The starting design is an antibody Fv, with a heavy chain (HC) and a light chain (LC), set against an SH3 domain-containing protein from Pedobacter.

Target sequence: MVNKKSSSVGKGGFANDLVEPLSVVRVKEINLHSGPGLSYPVIEKLKLNQKLKRLAKKGKWARVKVSSSGTLGYCKLEGIK

Starting design: VH: QVQLVQSGAEVKKPGSSVKVSCKASGGTFNNYFISWVRQAPGQGLEWMGWINVTVGSKNYAQKFQGRVIITADESSNTAYMELNSLKSEDTAVYYCAKPGLLYDGSSIIYDVFVLAIWGQGTMVTVSS VL: DIVLTQTPLSLPVSLGDQASISCRSSQSLLDDFGDNLLHWYLQKPGQSPKLLIYKASNRASGVPDRFSGSGSGTDFTLKISRVEAEDLGVYFCSQPLHAPGLTFGAGTKLELK

Modelled complex:
């Protein structure tokens, strides 16, 4: 059984990405914002099952990197799993 | 090491249109956002709009809504800005700009509204 | 709409002086993750703008440490500890908070006395 939940505390970059599970969009469509709030411009619309790297969360917002484009953005946490 | 190379200067009559190109070359792209910003002589910077080249989504500043068309050709990594119904007050240098890679002390990030890379500018002169 | 107000509009200096440039926002630029979404650009004479500081206080690659950014919320400052000739030009602050996109301050021209 490959240990997929092993984590290591490390500096940024590869080590952090290795231990973070991929998130996906769990609803038909969500907005990706340039900042963590509805007042920030929508920079992309993300579709069901689109793959994201979850970088951080605070309150109802997640900071994510879109796996296909590398775009940093923010979406509601409830829209991803 | 990504570079943005814009098309050459243009002289236009009032009422005509101009289309400025912006070709991205070199380096590795993680994102294909292009913003357009203009600067009238002796004036400040004025954002016009952006396009996400990969998905074709776009947004325009209200001032230019109805006159500006921003498009892109992903296969050639080229964005275009077309401004219609030109007036003398549209005389300006037009820049394309894009985000670049940033280091936040722990990881590399790509923030679309931090304009790290700018084209050389394209002078558009509108005169009768 | 968010308004960015830069002061002064013109800042005459001698080489070696400390310089301080202000950008004031009509609305807070502090986001829920603790980042201030305020960026600084330098446009040297005859050149395109160049990124100097992002998120209020982070120097872009290649920017000398004599440049520092500070502030939070609505009040932001760019400081140059010892002005050099290559620092002359127009400094713009910018923010991405207001739809539909970016806004810029009017600029502060750093010029020799």

All structures and binding outcomes here are computed, with none measured in the laboratory. Numbering is sequential along each chain. Binder residues carry HC or LC, and unprefixed residues are the target's.

In CDR-H3, HC Y110 pairs its backbone with the strand at L72, and HC I109 rests against that residue. HC W50, HC V112 and HC F113 gather around I43, while HC N31 hydrogen-bonds to T71. In CDR-L1, LC F33 nestles among P36, A56 to K58, W61 to R63 and Y74, and LC D35 forms a salt bridge with R63. The best design so far is called the baseline.

## Variant 1

Problem: Tell me whether HC F33I/LC F33Y affects binding.

Solution: It seems to: predicted binding weakens, and the baseline stays. HC F33 only grazes I43, whereas LC F33 is closely surrounded by P36, W61, Y74 and their neighbors. A tyrosine hydroxyl may fit poorly there, but the variant has no reliable pose and either replacement could be responsible.

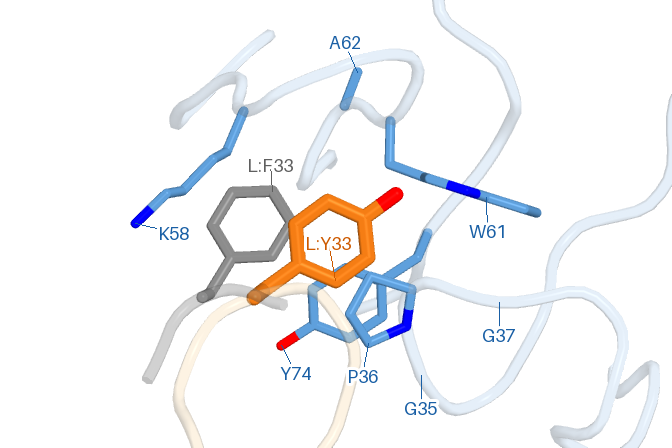
LC F33Y near P36, W61 and Y74, with the old side chain gray, the new one orange and target residues blue. These views use one predicted model apiece and draw its polar contacts as dashes; only those that persist from model to model count as bonds in the text.

## Variant 2

Problem: Is the interaction likely to be reinforced by HC W50G/LC F33W?

Solution: No, it is likely undermined severely, so the baseline holds. Glycine removes the CDR-H2 ring that covers I43, and tryptophan may be too large for the space around LC F33. Both explanations are inferences, since no trustworthy pose emerges.

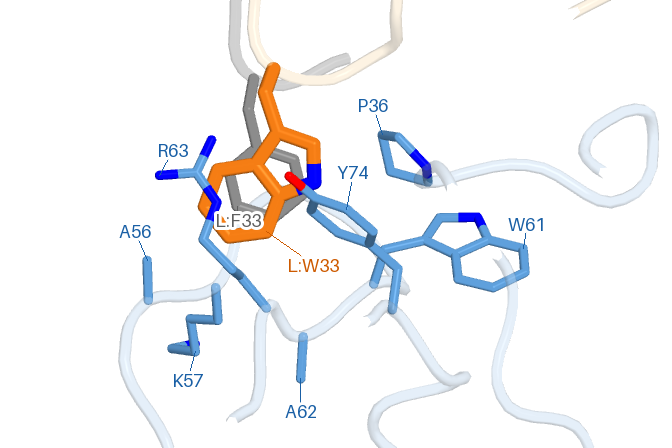
LC F33W beside P36, W61, R63 and Y74.

## Variant 3

Problem: The LC D35G/LC P100K variant and the baseline bind about equally. True or false?

Solution: True, as predicted, and the baseline is kept. Glycine gives up the R63 salt bridge, while the CDR-L3 lysine merely brushes S39 and P41. The binder shifts: HC F113 leaves I43, but HC N52 and HC S57 hydrogen-bond to the backbone of I43 and V42, respectively, perhaps compensating.

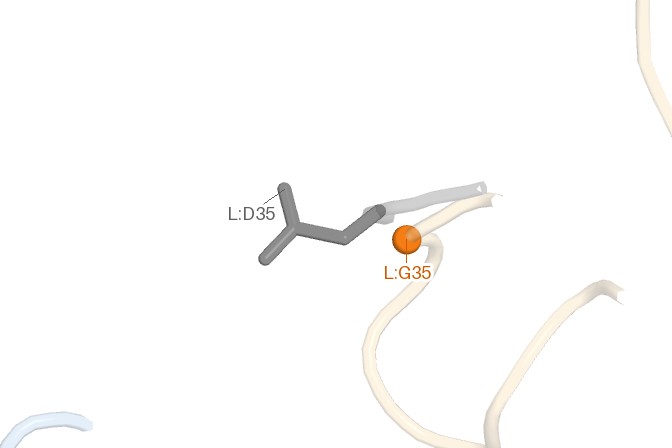
LC D35G, with no target residue close enough to draw.

## Variant 4

Problem: Tell me whether LC D31S/LC P96D changes binding.

Solution: It seems to: computed binding falls sharply, and the pair is dropped. In the baseline, LC D31 lies against P36, and LC P96 skims S34 and P41. Shortening the first may cost contact and replacing the proline may loosen CDR-L3, though the variant's pose is too uncertain to tell.

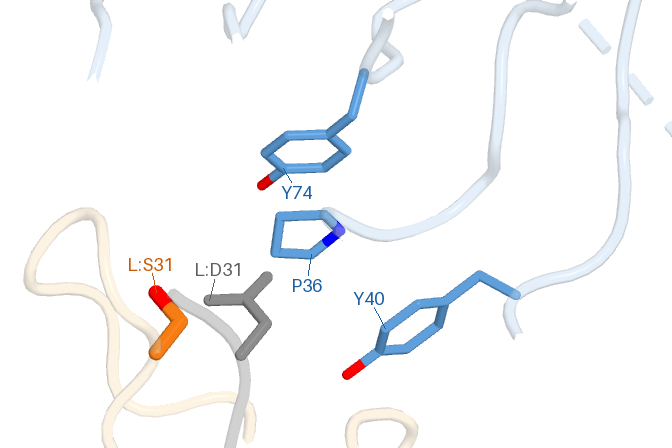
LC D31S near P36, Y40 and Y74.

## Variant 5

Problem: Is HC S106G/HC V112Y likely to reinforce the interaction?

Solution: No, it likely undermines it, leaving the baseline in place. HC S106 has no lasting target contact, while HC V112 sits against I43. Tyrosine could crowd that spot, or glycine could make CDR-H3 too flexible. The model cannot place this variant with confidence.

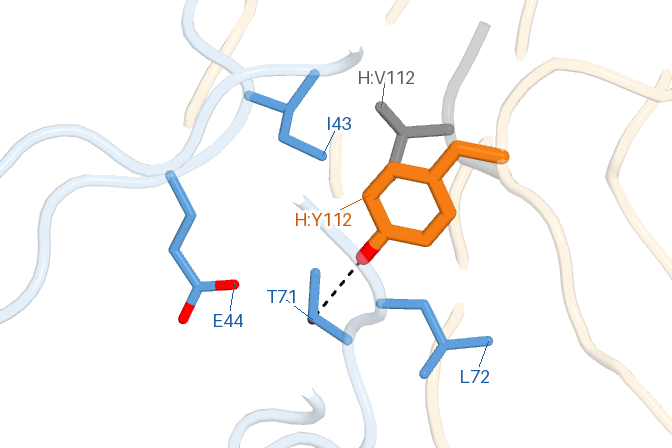
HC V112Y near I43, E44, T71 and L72.

## Variant 6

Problem: HC S106F/LC F33Y binds about as well as the baseline. True or false?

Solution: False; it is predicted to bind worse and is set aside. A large ring replaces a serine without steady contacts, and the enclosed LC F33 again gains a hydroxyl. No dependable pose results. Every variant altering LC F33 has fared worse, suggesting a snug fit for phenylalanine, although each includes a second replacement.

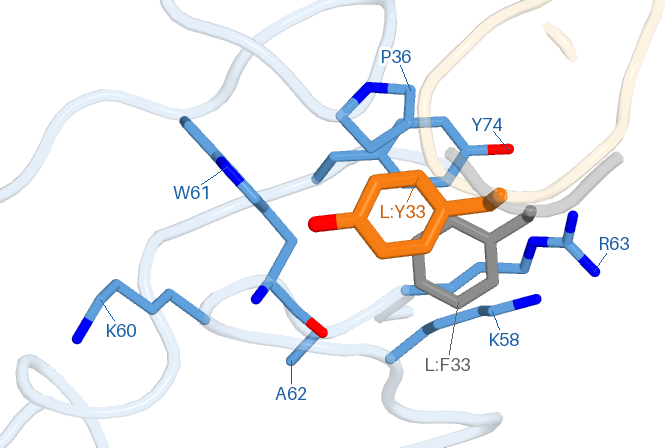
LC F33Y among P36, K58, W61 and Y74.

## Variant 7

Problem: Tell me whether LC G101R affects binding.

Solution: It doesn't appear to in the prediction, so the baseline stands. This CDR-L3 glycine just reaches P41, and arginine finds no steady partner. The pose adjusts, with HC W50 moving from I43 to P41, HC F113 leaving I43 and HC N52 bonding to the I43 backbone. These exchanges seem to balance.

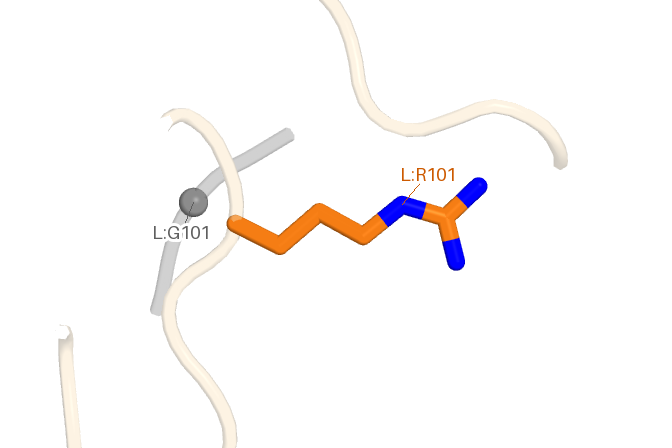
LC G101R, with no target residue within drawing range.

## Variant 8

Problem: Is the interaction likely to be reinforced by HC S107E?

Solution: Yes, likely reinforced greatly, and this becomes the baseline. Serine makes no steady contact from this CDR-H3 position. Glutamate reaches across L55 and forms salt bridges with K53 and K65, apparently outweighing the like charge of nearby E20. HC D104 also gains a salt bridge with R63, and HC I109 now meets K65.

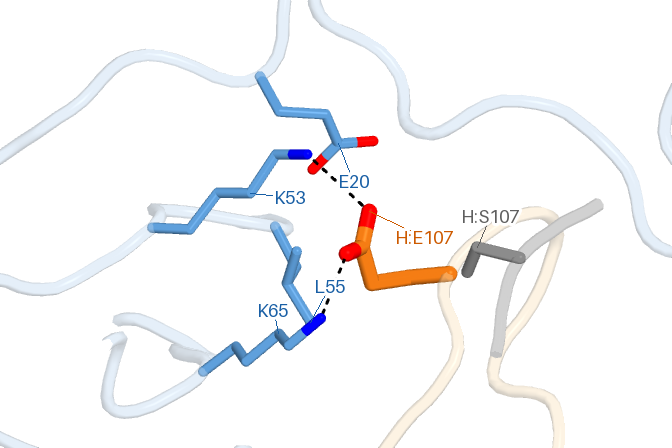
HC S107E with E20, K53, L55 and K65.

## Variant 9

Problem: HC W50Y/HC N52F and the baseline bind about equally. True or false?

Solution: False; modelled binding is far worse, and the baseline remains. In CDR-H2, HC W50 leans on I43 and HC N52 lightly touches E44. A smaller ring may cover I43 less well, and phenylalanine is a poor partner for a charged residue, but no credible pose is available to check either idea.

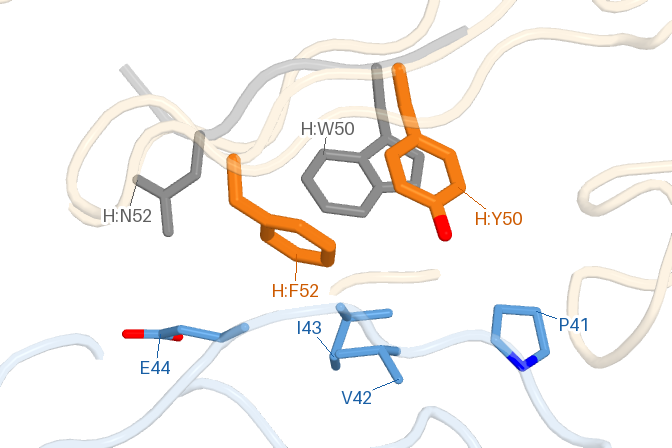
HC W50Y/HC N52F near P41, V42, I43 and E44.

## Variant 10

Problem: Tell me whether HC V55L/LC P96K alters binding.

Solution: It seems to: expected binding drops steeply, so neither is kept. Leucine reaches V42 and K45, where valine had no steady contact, while lysine loses the proline's light touch on S34 and P41. The binder moves, breaking the HC D104 bridge to R63 and drawing HC E107 off L55. These losses probably outweigh the new contacts.

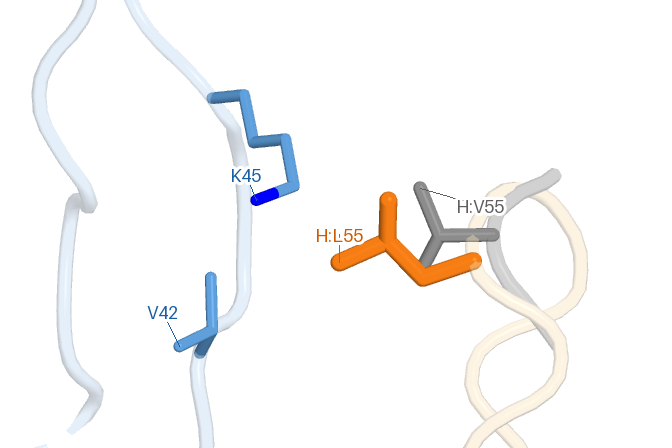
HC V55L beside V42 and K45.

## Variant 11

Problem: Is HC I108A/LC L97M likely to reinforce the interaction?

Solution: Yes, it likely does, and both enter the baseline. HC A108 keeps the backbone hydrogen bond to K65, which needs no large side chain. LC M97 lies against Y40, as leucine did. Flexible methionine may fit that ring better, but the unchanged contacts do not explain the gain.

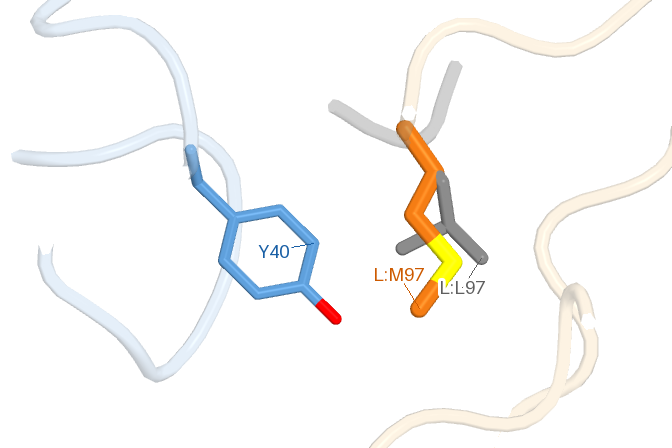
LC L97M next to Y40.

## Variant 12

Problem: HC S106R/LC D35Q binds about as well as the baseline. True or false?

Solution: False; predicted binding is much weaker, and the baseline holds. Arginine loses serine's faint contact with K11 and adds positive charge near a lysine-rich surface. Glutamine reduces the R63 salt bridge to a hydrogen bond. HC E107 also loses its close fit against K65. Variant 3 tolerates losing the LC D35 bridge, so that loss may not be the whole explanation.

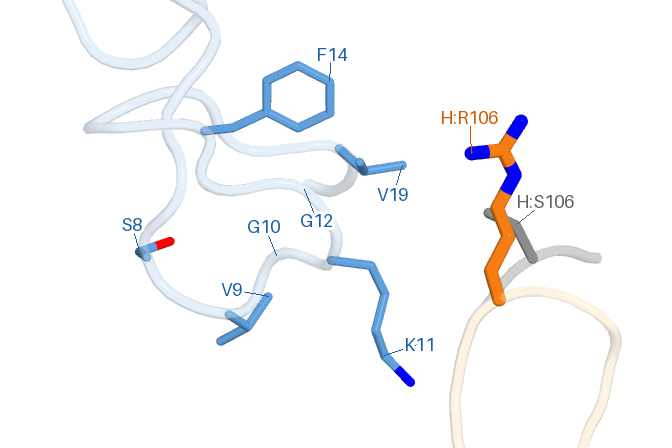
HC S106R near G10, K11, F14 and V19.

## Variant 13

Problem: Tell me whether HC Y110K/HC V112I affects binding.

Solution: It seems to: computed binding weakens, and both are discarded. Lysine preserves the backbone bonds to G70 and L72 but lacks the tyrosine's close contact with G70. Isoleucine still meets I43. Elsewhere, HC N31 loses its bonds to S69 and T71, and HC F113 leaves P41, suggesting that backbone pairing alone cannot secure this edge.

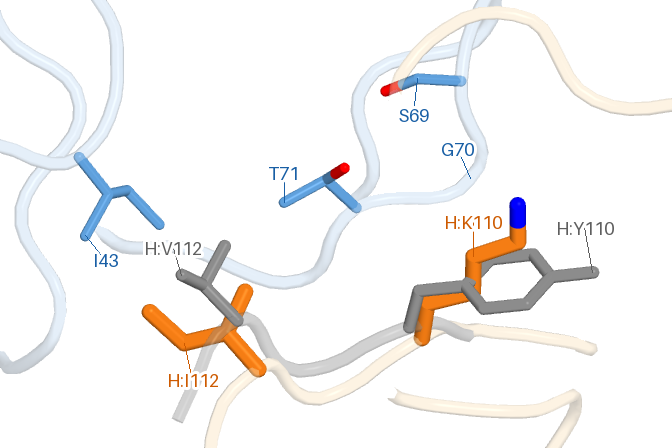
HC Y110K/HC V112I near I43, S69, G70 and T71.

## Variant 14

Problem: Is the interaction likely to be reinforced by HC I109Y/HC Y110V?

Solution: No, likely undermined, so the baseline stays. HC Y109 keeps L72 but loses K65, while HC V110 retains both the backbone pairing and the G70 contact. The pose shifts, costing the HC D104 bridge to R63, the HC N31 bond to S69 and the fit of HC E107 against K65. Together these losses may explain the decline.

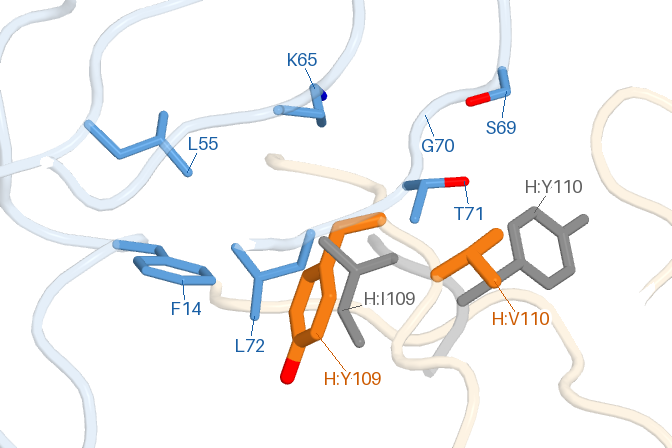
HC I109Y/HC Y110V near L55, K65, G70 and L72.

## Variant 15

Problem: The LC D31T variant and the baseline bind about equally. True or false?

Solution: False; it is predicted to bind far worse and is not kept. Threonine trades aspartate's contact with P36 for contact and a hydrogen bond with Y40. The binder repositions, parting HC D104 from R63 and loosening HC E107 against K53. As variant 4 also hints, this aspartate may help seat the whole binder.

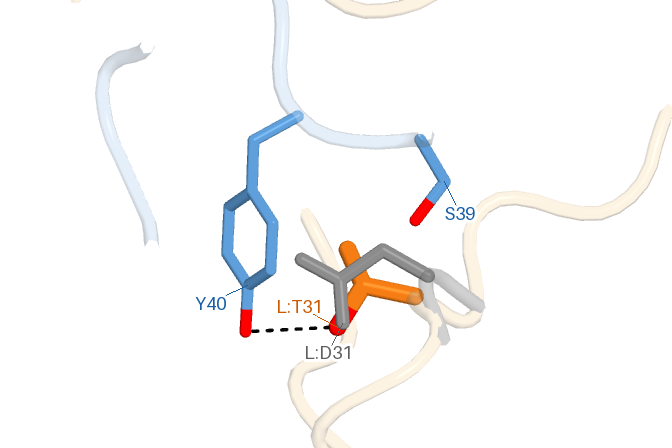
LC D31T beside S39 and Y40.

## Variant 16

Problem: Tell me whether HC E107Q/HC I109Y changes binding.

Solution: It doesn't appear to in the model, and the baseline is retained. Glutamine still lies on L55 and hydrogen-bonds to K53 and K65 in place of the salt bridges. HC Y109 again keeps L72 but loses K65, and the HC D104 bridge disappears. Reach and hydrogen bonding may therefore matter more than charge at HC 107, unless tyrosine offsets a loss.

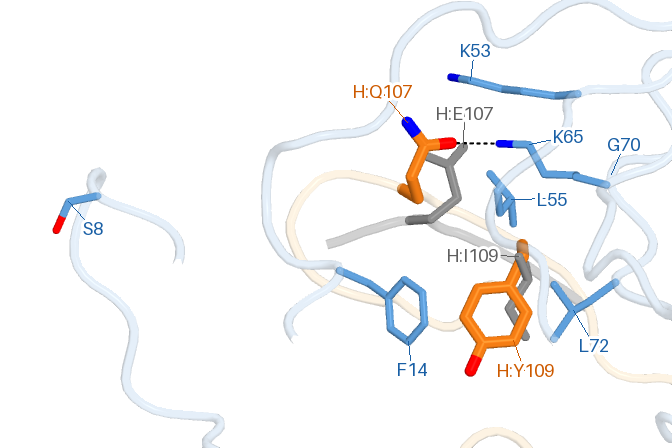
HC E107Q/HC I109Y near K53, L55, K65 and L72.

## Variant 17

Problem: Is HC A116G/LC L37F likely to reinforce the interaction?

Solution: Yes, it likely does, and both join the baseline. Neither alanine nor glycine at HC 116 contacts the target steadily. In CDR-L1, leucine only skims Y40, whereas phenylalanine also brushes S34, G35, P36 and Y74. The ring may fill a gap, but its contacts are light and glycine could contribute by relaxing CDR-H3.

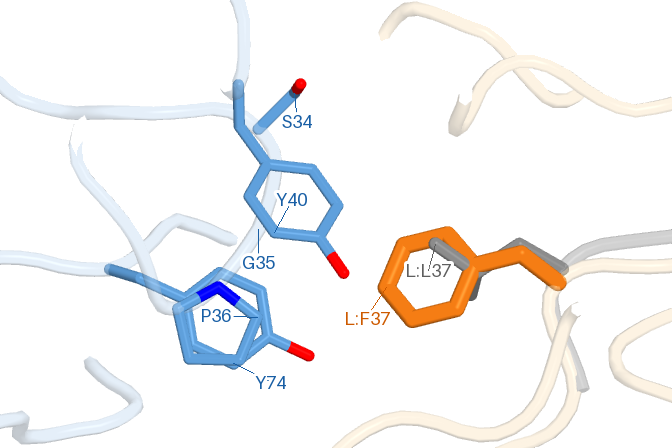
LC L37F near S34, G35, P36, Y40 and Y74.

## What the target wants

The best design carries HC S107E/HC I108A/HC A116G/LC L37F/LC L97M. It is predicted to bind far better than the start, with a confidently modelled interface.

Final design: VH: QVQLVQSGAEVKKPGSSVKVSCKASGGTFNNYFISWVRQAPGQGLEWMGWINVTVGSKNYAQKFQGRVIITADESSNTAYMELNSLKSEDTAVYYCAKPGLLYDGSEAIYDVFVLGIWGQGTMVTVSS VL: DIVLTQTPLSLPVSLGDQASISCRSSQSLLDDFGDNFLHWYLQKPGQSPKLLIYKASNRASGVPDRFSGSGSGTDFTLKISRVEAEDLGVYFCSQPMHAPGLTFGAGTKLELK

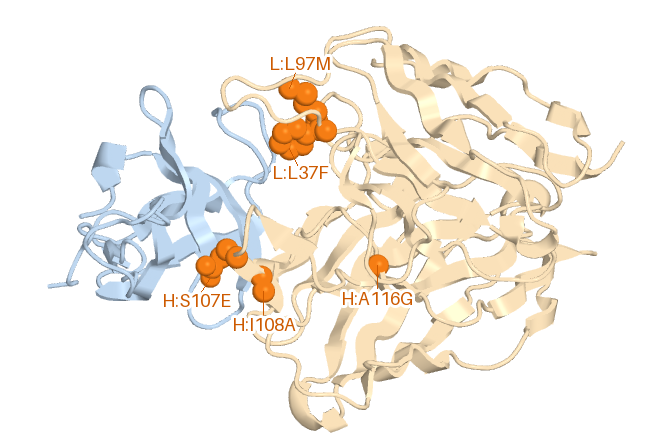
The final complex, with the target pale blue, the binder pale orange and side chains that differ from the start as orange spheres.

The predictions most clearly favor a long polar side chain at HC 107 that crosses L55 to reach K53 and K65. Glutamate gives the large gain, and glutamine may serve too. Nearby, they favor backbone bonds from HC 108 to K65 and from HC 110 to G70 and L72, with tyrosine retained at HC 110 and a hydrophobic side chain at HC 109. HC W50 and the compact HC V112 cover I43.

On the light chain, the predictions favor aspartate at LC 31 against P36 and phenylalanine at LC 33 among P36, W61 and Y74. Methionine at LC 97 and phenylalanine at LC 37 appear to suit the Y40 region, though neither is tested alone. Acidic HC D104 and LC D35 complement R63, but each bridge is lost in one variant without a net cost.

The predictions argue against threonine at LC 31 and, from paired replacements only, against enlarging LC F33 or HC V112, shrinking HC W50, or replacing LC P96 or HC S106. They also discourage new contacts that come at the price of pulling CDR-H3 away from K53, L55 and K65.